# Shaping a minibinder against a response regulator

The target is a response regulator from an Anaerolineae bacterium, or possibly one domain of it: MSIKLLIIDDDPSITDMLGLVLPTKGFEVFSTNAGEDGLQATQTIDPDVVVLDLMMPGLDGWNLCKKIRSFSEVPILVLSAVIEARSMTRAMEQGANDYLTKPVPLDTLVTRIQHLARQ

The starting binder has 72 residues: MSIRERVEEIRRFLLGFMEEYPEQREFFKMVLEFLLDVAKEAGSLEEVDRVYDRFEGIIEREIRRKERERRR

Computed backbone of the complex, before any changes:
């Protein structure tokens, strides 16, 4: 059984790159490029782990975490360029389980996703 | 050419793209990080080239998209 990932990032180059490389590590990868689409996909796909960005137009990642938590306990890994401690703390308070900053080594990303999926 | 020399060549290409397309710096930095990770495990130059060839299609599409936006 492969771990199902949902990647939510408004940058299609990021989602394309992750969709290219993460399946080679054994993951089944789905992606969306808008927070609203990601919220809907979380329900319909029922992923094992959600990987989301914070800075998105429309429904941003902090509010996306909050909305996901209204119906799911799915593990959430934030992957974002935002490095401010306050922003990271807010994401964790709104339901994120882990936080990685871009750029991230691939082996680190894989290990953290695997860790979350085992919870 | 060694794996190290090939990786350095690719790094120079990506750094050039980062200068020309600063809005895409995060993307190019991620490509470089992923390629460096692959290169650590690669046993041959062919393995490095196979991975980079797959990234190259994404890079080209992103550059083409940005060039269209600049023409507006």
């Amino acid at each position: 059984m492969s771990i199902k990932l949902l990647i939510i990032d408004d940058d299609p180059s990021i989602t394309d790159m992750l969709g290219l490389v993460l399946p080679t590590k054994g993951f089944e990868v789905f992606s969306t490029n808008a927070g609203e689409d990601g919220l809907q996909a979380t329900q319909t796909i029922d992923p094992d782990v959600v990987v989301l960005d914070l800075m998105m137009p429309g429904l941003d990642g902090w509010n996306l975490c909050k909305k996901i938590r209204s119906f799911s306990e799915v593990p959430i890994l934030v992957l974002s360029a935002v490095i401010e401690a306050r922003s990271m703390t807010r994401a964790m308070e709104q339901g994120a389980n882990d936080y990685l900053t871009k750029p991230v080594p691939l082996d680190t990303l894989v290990t953290r996703i695997q860790h979350l999926a085992r919870q | 050419m060694s794996i190290r020399e090939r990786v350095e060549e690719i790094r120079r290409f990506l750094l050039g793209f980062m200068e020309e397309y600063p809005e895409q710096r995060e993307f190019f930095k991620m490509v470089l990080e992923f390629l460096l990770d692959v290169a650590k495990e690669a046993g041959s130059l062919e393995e490095v080239d196979r991975v980079y060839d797959r990234f190259e299609g994404i890079i080209e599409r992103e550059i083409r998209r940005k060039e269209r936006e600049r023409r507006r």

The site on the target includes a helical stretch from P12 to K25, the loop residues D10 and D11, and a patch from P103 to L106. The binder faces it with helices 2 and 3. Nothing here is measured: all structures and effects on binding are model predictions.

Each mutant is made from, and compared with, the best design so far, called the incumbent. Residues belong to the binder unless assigned to the target.

## The nonpolar center

The first mutant, F17K with M30W, is favored by the calculation and becomes the incumbent. Position 17, in helix 1, has no lasting target contact either way. In helix 2, M30 lies against target M17, K102 and P103. Tryptophan keeps these, reaches target I14, L18 and L79, and hydrogen-bonds to the backbone of target V104. Its broad ring and NH donor plausibly explain the gain, though neither change is tested alone.

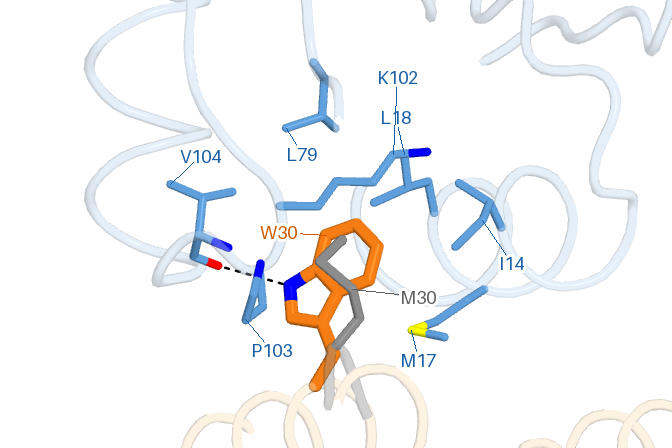
M30W among target I14, M17, L18, L79, K102, P103 and V104, with the old side chain gray, the new orange and target residues blue. In every panel, a dashed line is a polar contact in that particular model; the text goes by what most predictions agree on, which may be fewer bonds.

F34G, R54K and E62Y together rank better and are carried forward. Glycine gives up most of F34's contact with target M17, L18, V21 and L106, and D37 loses target L106, but W30 now reaches it. K54 keeps the contact with target L20. Y62 stays at target S13 while removing a negative charge near target D11, and R65 gains a salt bridge to target D10. Relieved repulsion may contribute.

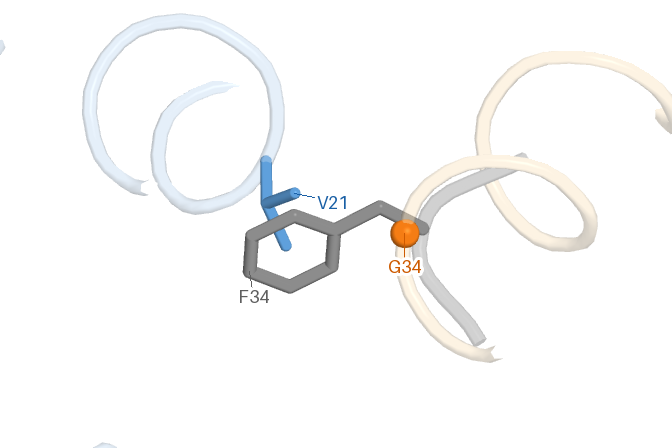
F34G near target V21, with the old binder laid onto the new pose.

Combining V31A, D37T and K54Y leaves the ranking about level, so the incumbent stays. A31 sits against target M17, which valine only grazes. T37 trades a salt bridge with target K25 for contact with target T24, and Y54 nearly loses target L20. Gains and losses may cancel.

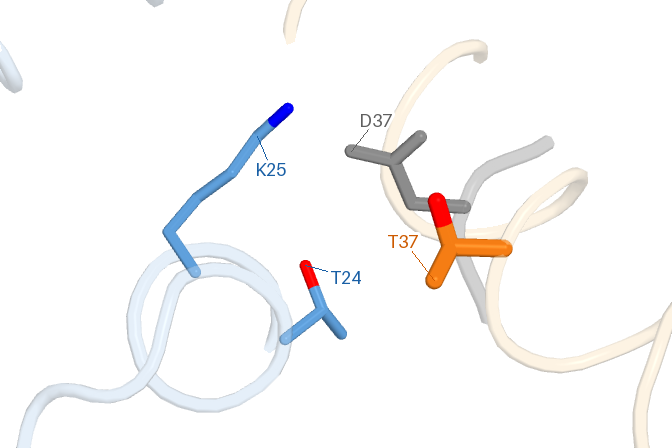
D37T beside target T24 and K25.

## The edges of the site

Y62G ranks worse. Tyrosine rests against target S13 and forms a backbone hydrogen bond with it, whereas glycine hardly reaches it. Lost packing and glycine's weak helix preference are both plausible causes.

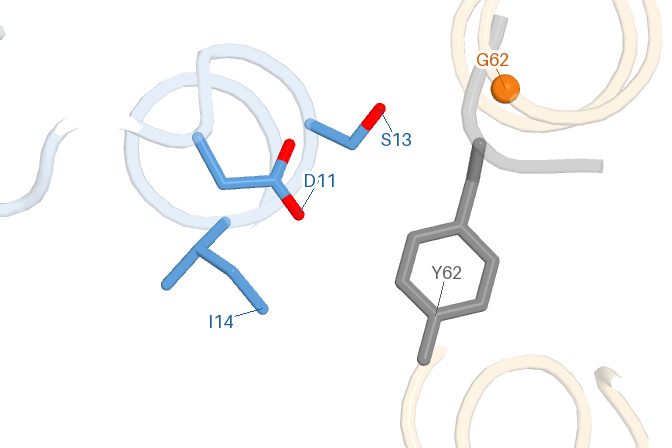
Y62G near target D11, S13 and I14.

The calculation disfavors E26F with F27L and V38I. F26 adds target I14 to the P103 contact, L27 loses I14 but keeps target M17, and I38 meets target T24. In helix 3, R65 gains a hydrogen bond to target S13, but I58's packing and Y62's backbone bond there disappear, as does R65's bridge to target D10. The cost may thus extend beyond the changed helix.

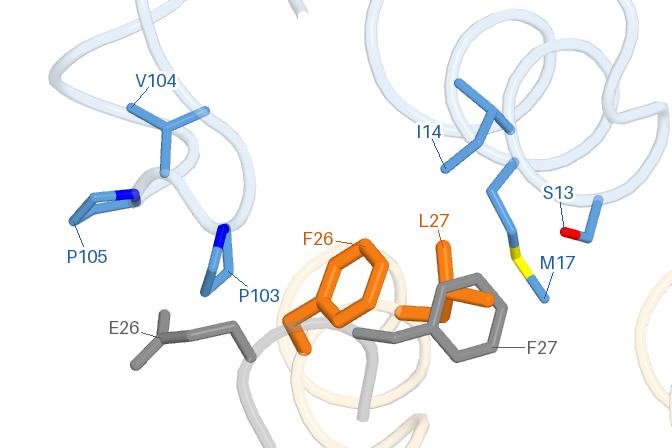
E26F and F27L with target S13, I14, M17 and P103 to P105.

F27I, E33R and R65K together rank far worse. In the incumbent, F27 covers target I14 and M17, E33 touches target L106, and R65 bridges target D10 and D11. The mutant cannot be placed reliably on the target, so its contacts offer no explanation.

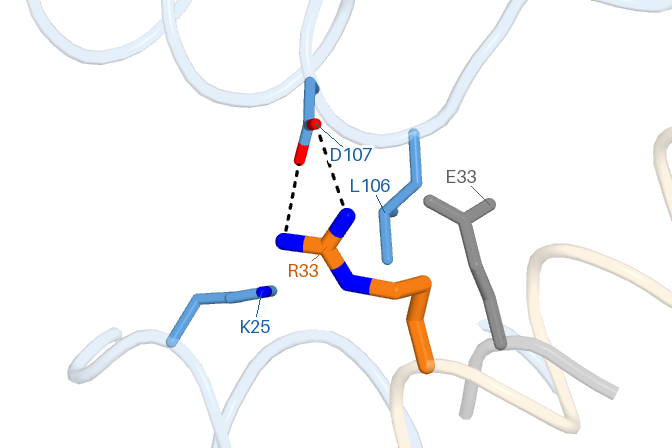
E33R with target K25, L106 and D107.

A mutant carrying E26H, E33S and K54R is disfavored. H26 spreads from target P103 to V104 and P105, the short S33 almost loses target L106, and R54 still meets target L20. Wider contact at 26 does not ensure a better design.

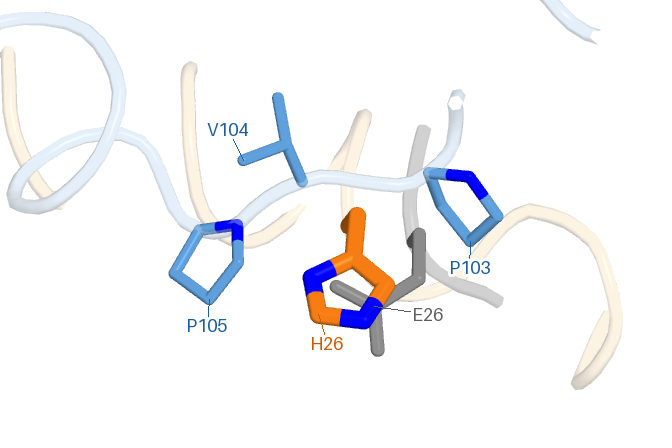
E26H beside target P103, V104 and P105.

E26I with V38M and K54R ranks worse. I26 adds target V104, M38 reaches target T24, and R54 keeps target L20, but Y62 loses its backbone bond to target S13. That loss could matter, as could K54R, which is shared with the previous mutant.

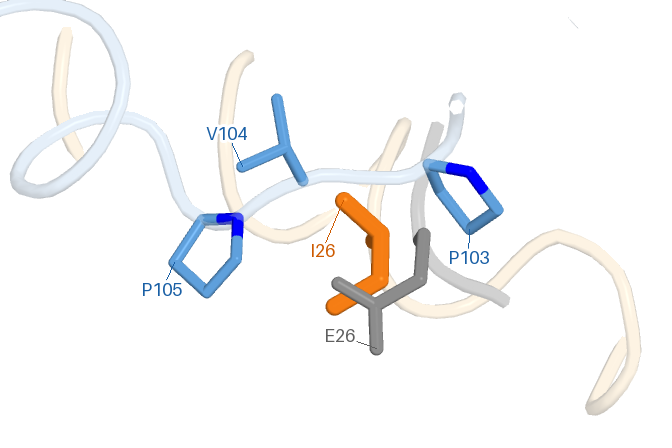
E26I beside target P103, V104 and P105.

With D37S alone, the ranking holds steady and the incumbent remains. The salt bridge to target K25 becomes a hydrogen bond, suggesting that the charge at 37 is dispensable.

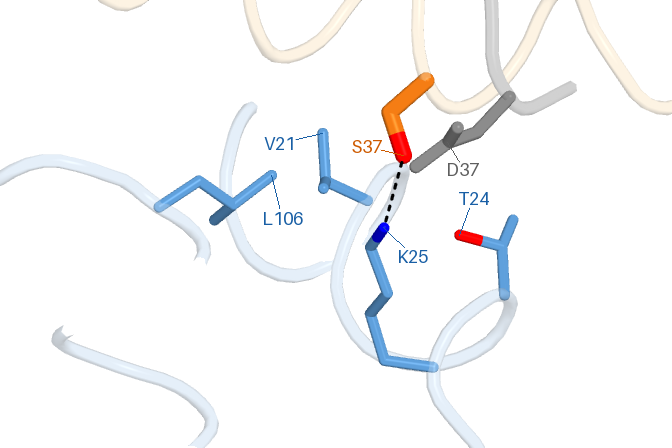
D37S near target V21, T24, K25 and L106.

Pairing E26G with D37S also ranks about the same and is not kept. G26 only brushes target P103, S37 scarcely reaches target T24 and K25, and W30 loses target L106. These contacts appear to contribute little here.

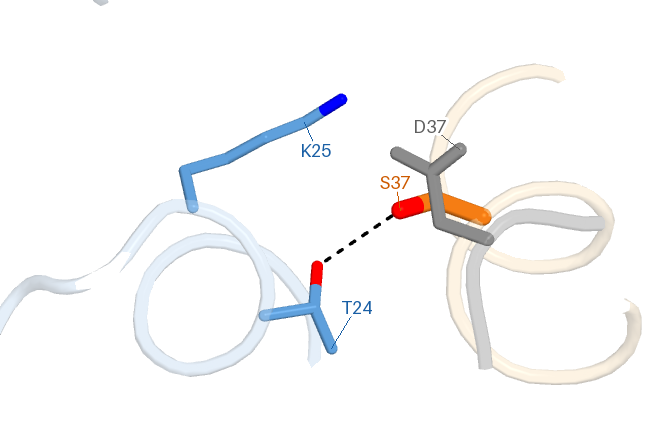
D37S, in the double mutant, with target T24 and K25.

## Around target M17 and behind the interface

V31A by itself is favored, giving a new incumbent. Alanine settles against target M17, where valine makes only glancing contact. F27 gains target S13, and D37 hydrogen-bonds to target T24. The small, helix-friendly residue may let helix 2 seat better, a benefit perhaps offset by D37T or K54Y in the earlier combination.

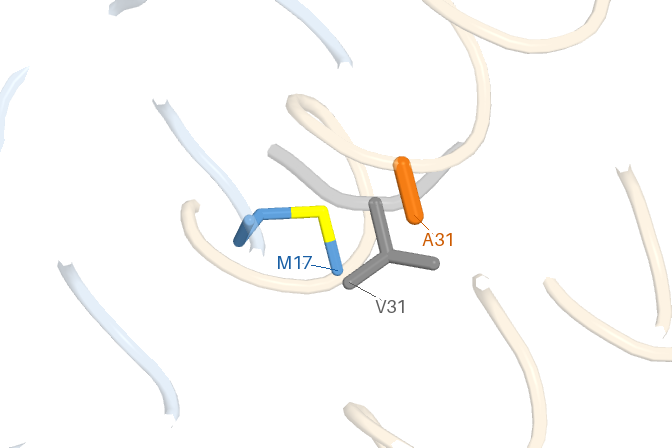
V31A next to target M17.

The set A31V, K54V and R65H ranks far worse. V31 again only grazes target M17, F27 loses that residue, and D37 loses target T24. V54 retains target L20. Histidine, shorter than arginine and mostly neutral, forfeits the bridges to target D10 and D11. Undoing V31A probably explains part of the drop, and the lost bridges may add to it.

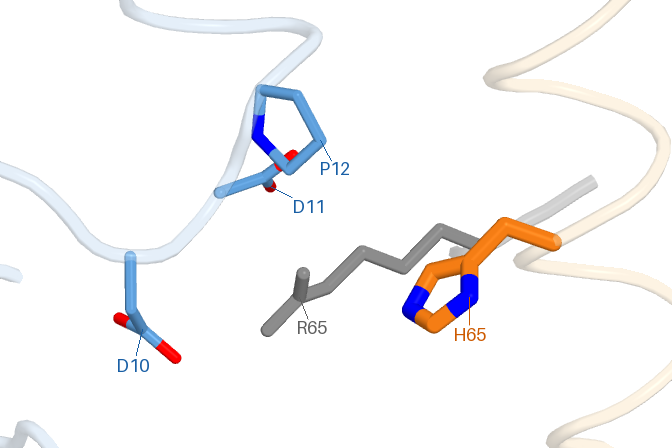
R65H near target D10, D11 and P12.

L15E, V51M and R72Q rank better as a group and join the incumbent. These positions, in helix 1, helix 3 and the tail, make no persistent target contact before or after, so contacts do not explain the gain.

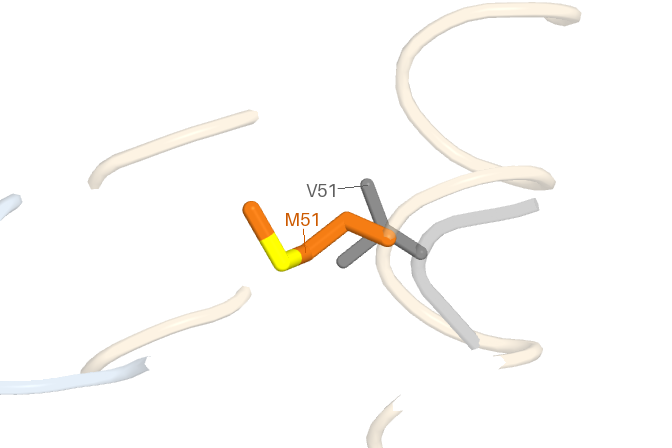
V51M, with no target residue close enough to draw.

## The faces of helices 2 and 3

E26A, F27W and I59V are jointly disfavored. A26 retains target P103 but loses V104 and P105. W27 keeps target S13 and M17 and hydrogen-bonds to the S13 backbone, but loses target I14. V59 gives up a faint contact with target M17. M51 gains target L20, while I58 and Y62 lose packing against target S13 and E33 approaches the like-charged target D107. The larger ring may disturb the neighboring helix.

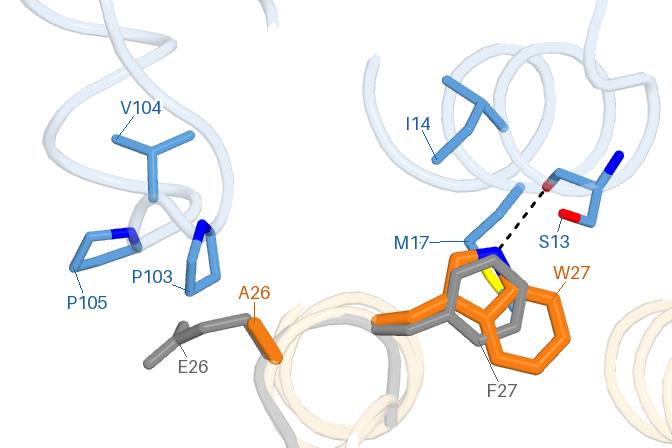
F27W and E26A with target S13, I14, M17 and P103 to P105.

The calculation favors G57P, which is carried forward. Neither residue keeps contact with the target, but M51 now meets target L20 and R61 meets target P12. Proline usually disrupts helices, yet here it may bend or restrain helix 3 usefully.

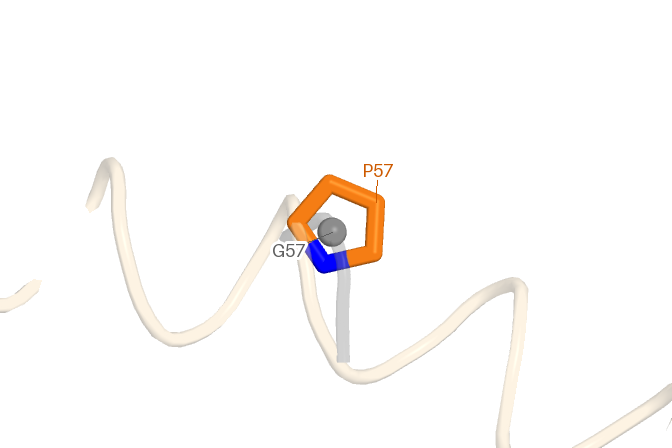
G57P, with no target residue within drawing range.

V7I ranks worse. This helix 1 position lies off the interface in both designs, yet M51 loses target L20. The extra bulk may shift the binder's internal packing.

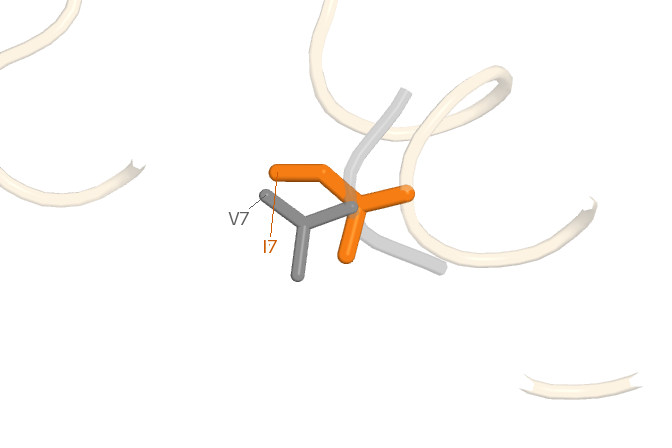
V7I, with no target residue near enough to show.

F55H, R61L and R65Q together rank far worse. The more polar H55 keeps target M17 and L20 but loses V21. L61 abandons arginine's hydrogen bonds to target P12 and S13 and its salt bridge to target D16. Q65 cannot bridge target D10 and D11, and Y62's backbone bond to target S13 also goes. Leaving these acidic residues unpaired is a likely cost, though F55H may share responsibility.

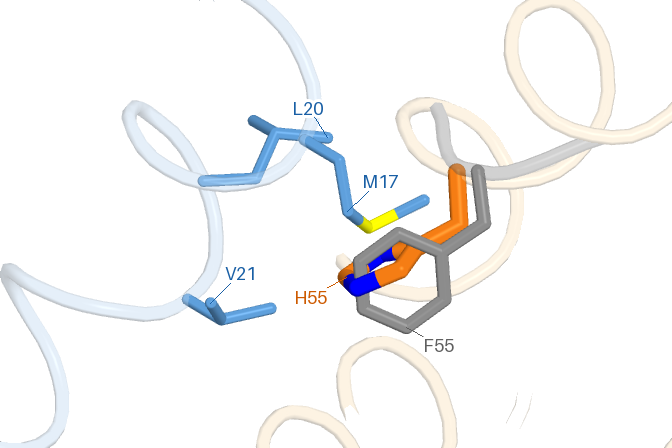
F55H against target M17, L20 and V21.

## What the target asks of a binder

The best design carries L15E, F17K, M30W, V31A, F34G, V51M, R54K, G57P, E62Y and R72Q. It ranks far better than the start, and its interface is predicted with confidence.

Its sequence is: MSIRERVEEIRRFLEGKMEEYPEQREFFKWALEGLLDVAKEAGSLEEVDRMYDKFEPIIERYIRRKERERRQ

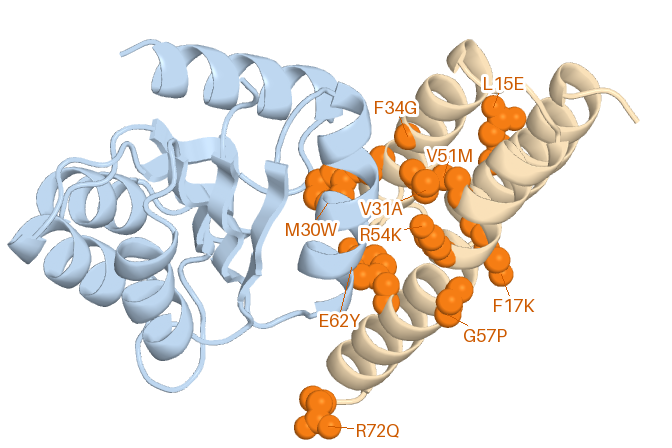
The final complex, target pale blue and binder pale orange, with side chains that differ from the start as orange spheres.

The predictions favor a nonpolar surface centered on target M17. W30 covers target I14, M17, L18 and L106 and hydrogen-bonds to the V104 backbone. Aromatic F27 and F55 and aliphatic I58 also meet target M17, while M51 and K54 lie against target L20. Position 31 prefers alanine to valine, and glycine is accommodated at 34.

At the acidic edge, the predictions favor long, positive side chains: R61 for target D16, and R65 for target D10 and D11. Every mutant replacing R65 ranks far worse, although each carries other changes. Position 62, beside target S13, does better with tyrosine than with glycine. Near target K25, position 37 accepts aspartate or serine. Proline is favored at 57, apparently indirectly.

The calculations argue against stripping those arginines, restoring valine at 31, or putting isoleucine at 7. With less certainty, since the changes come in groups, they also discourage replacing F27 or installing bulky residues at 26 and 38.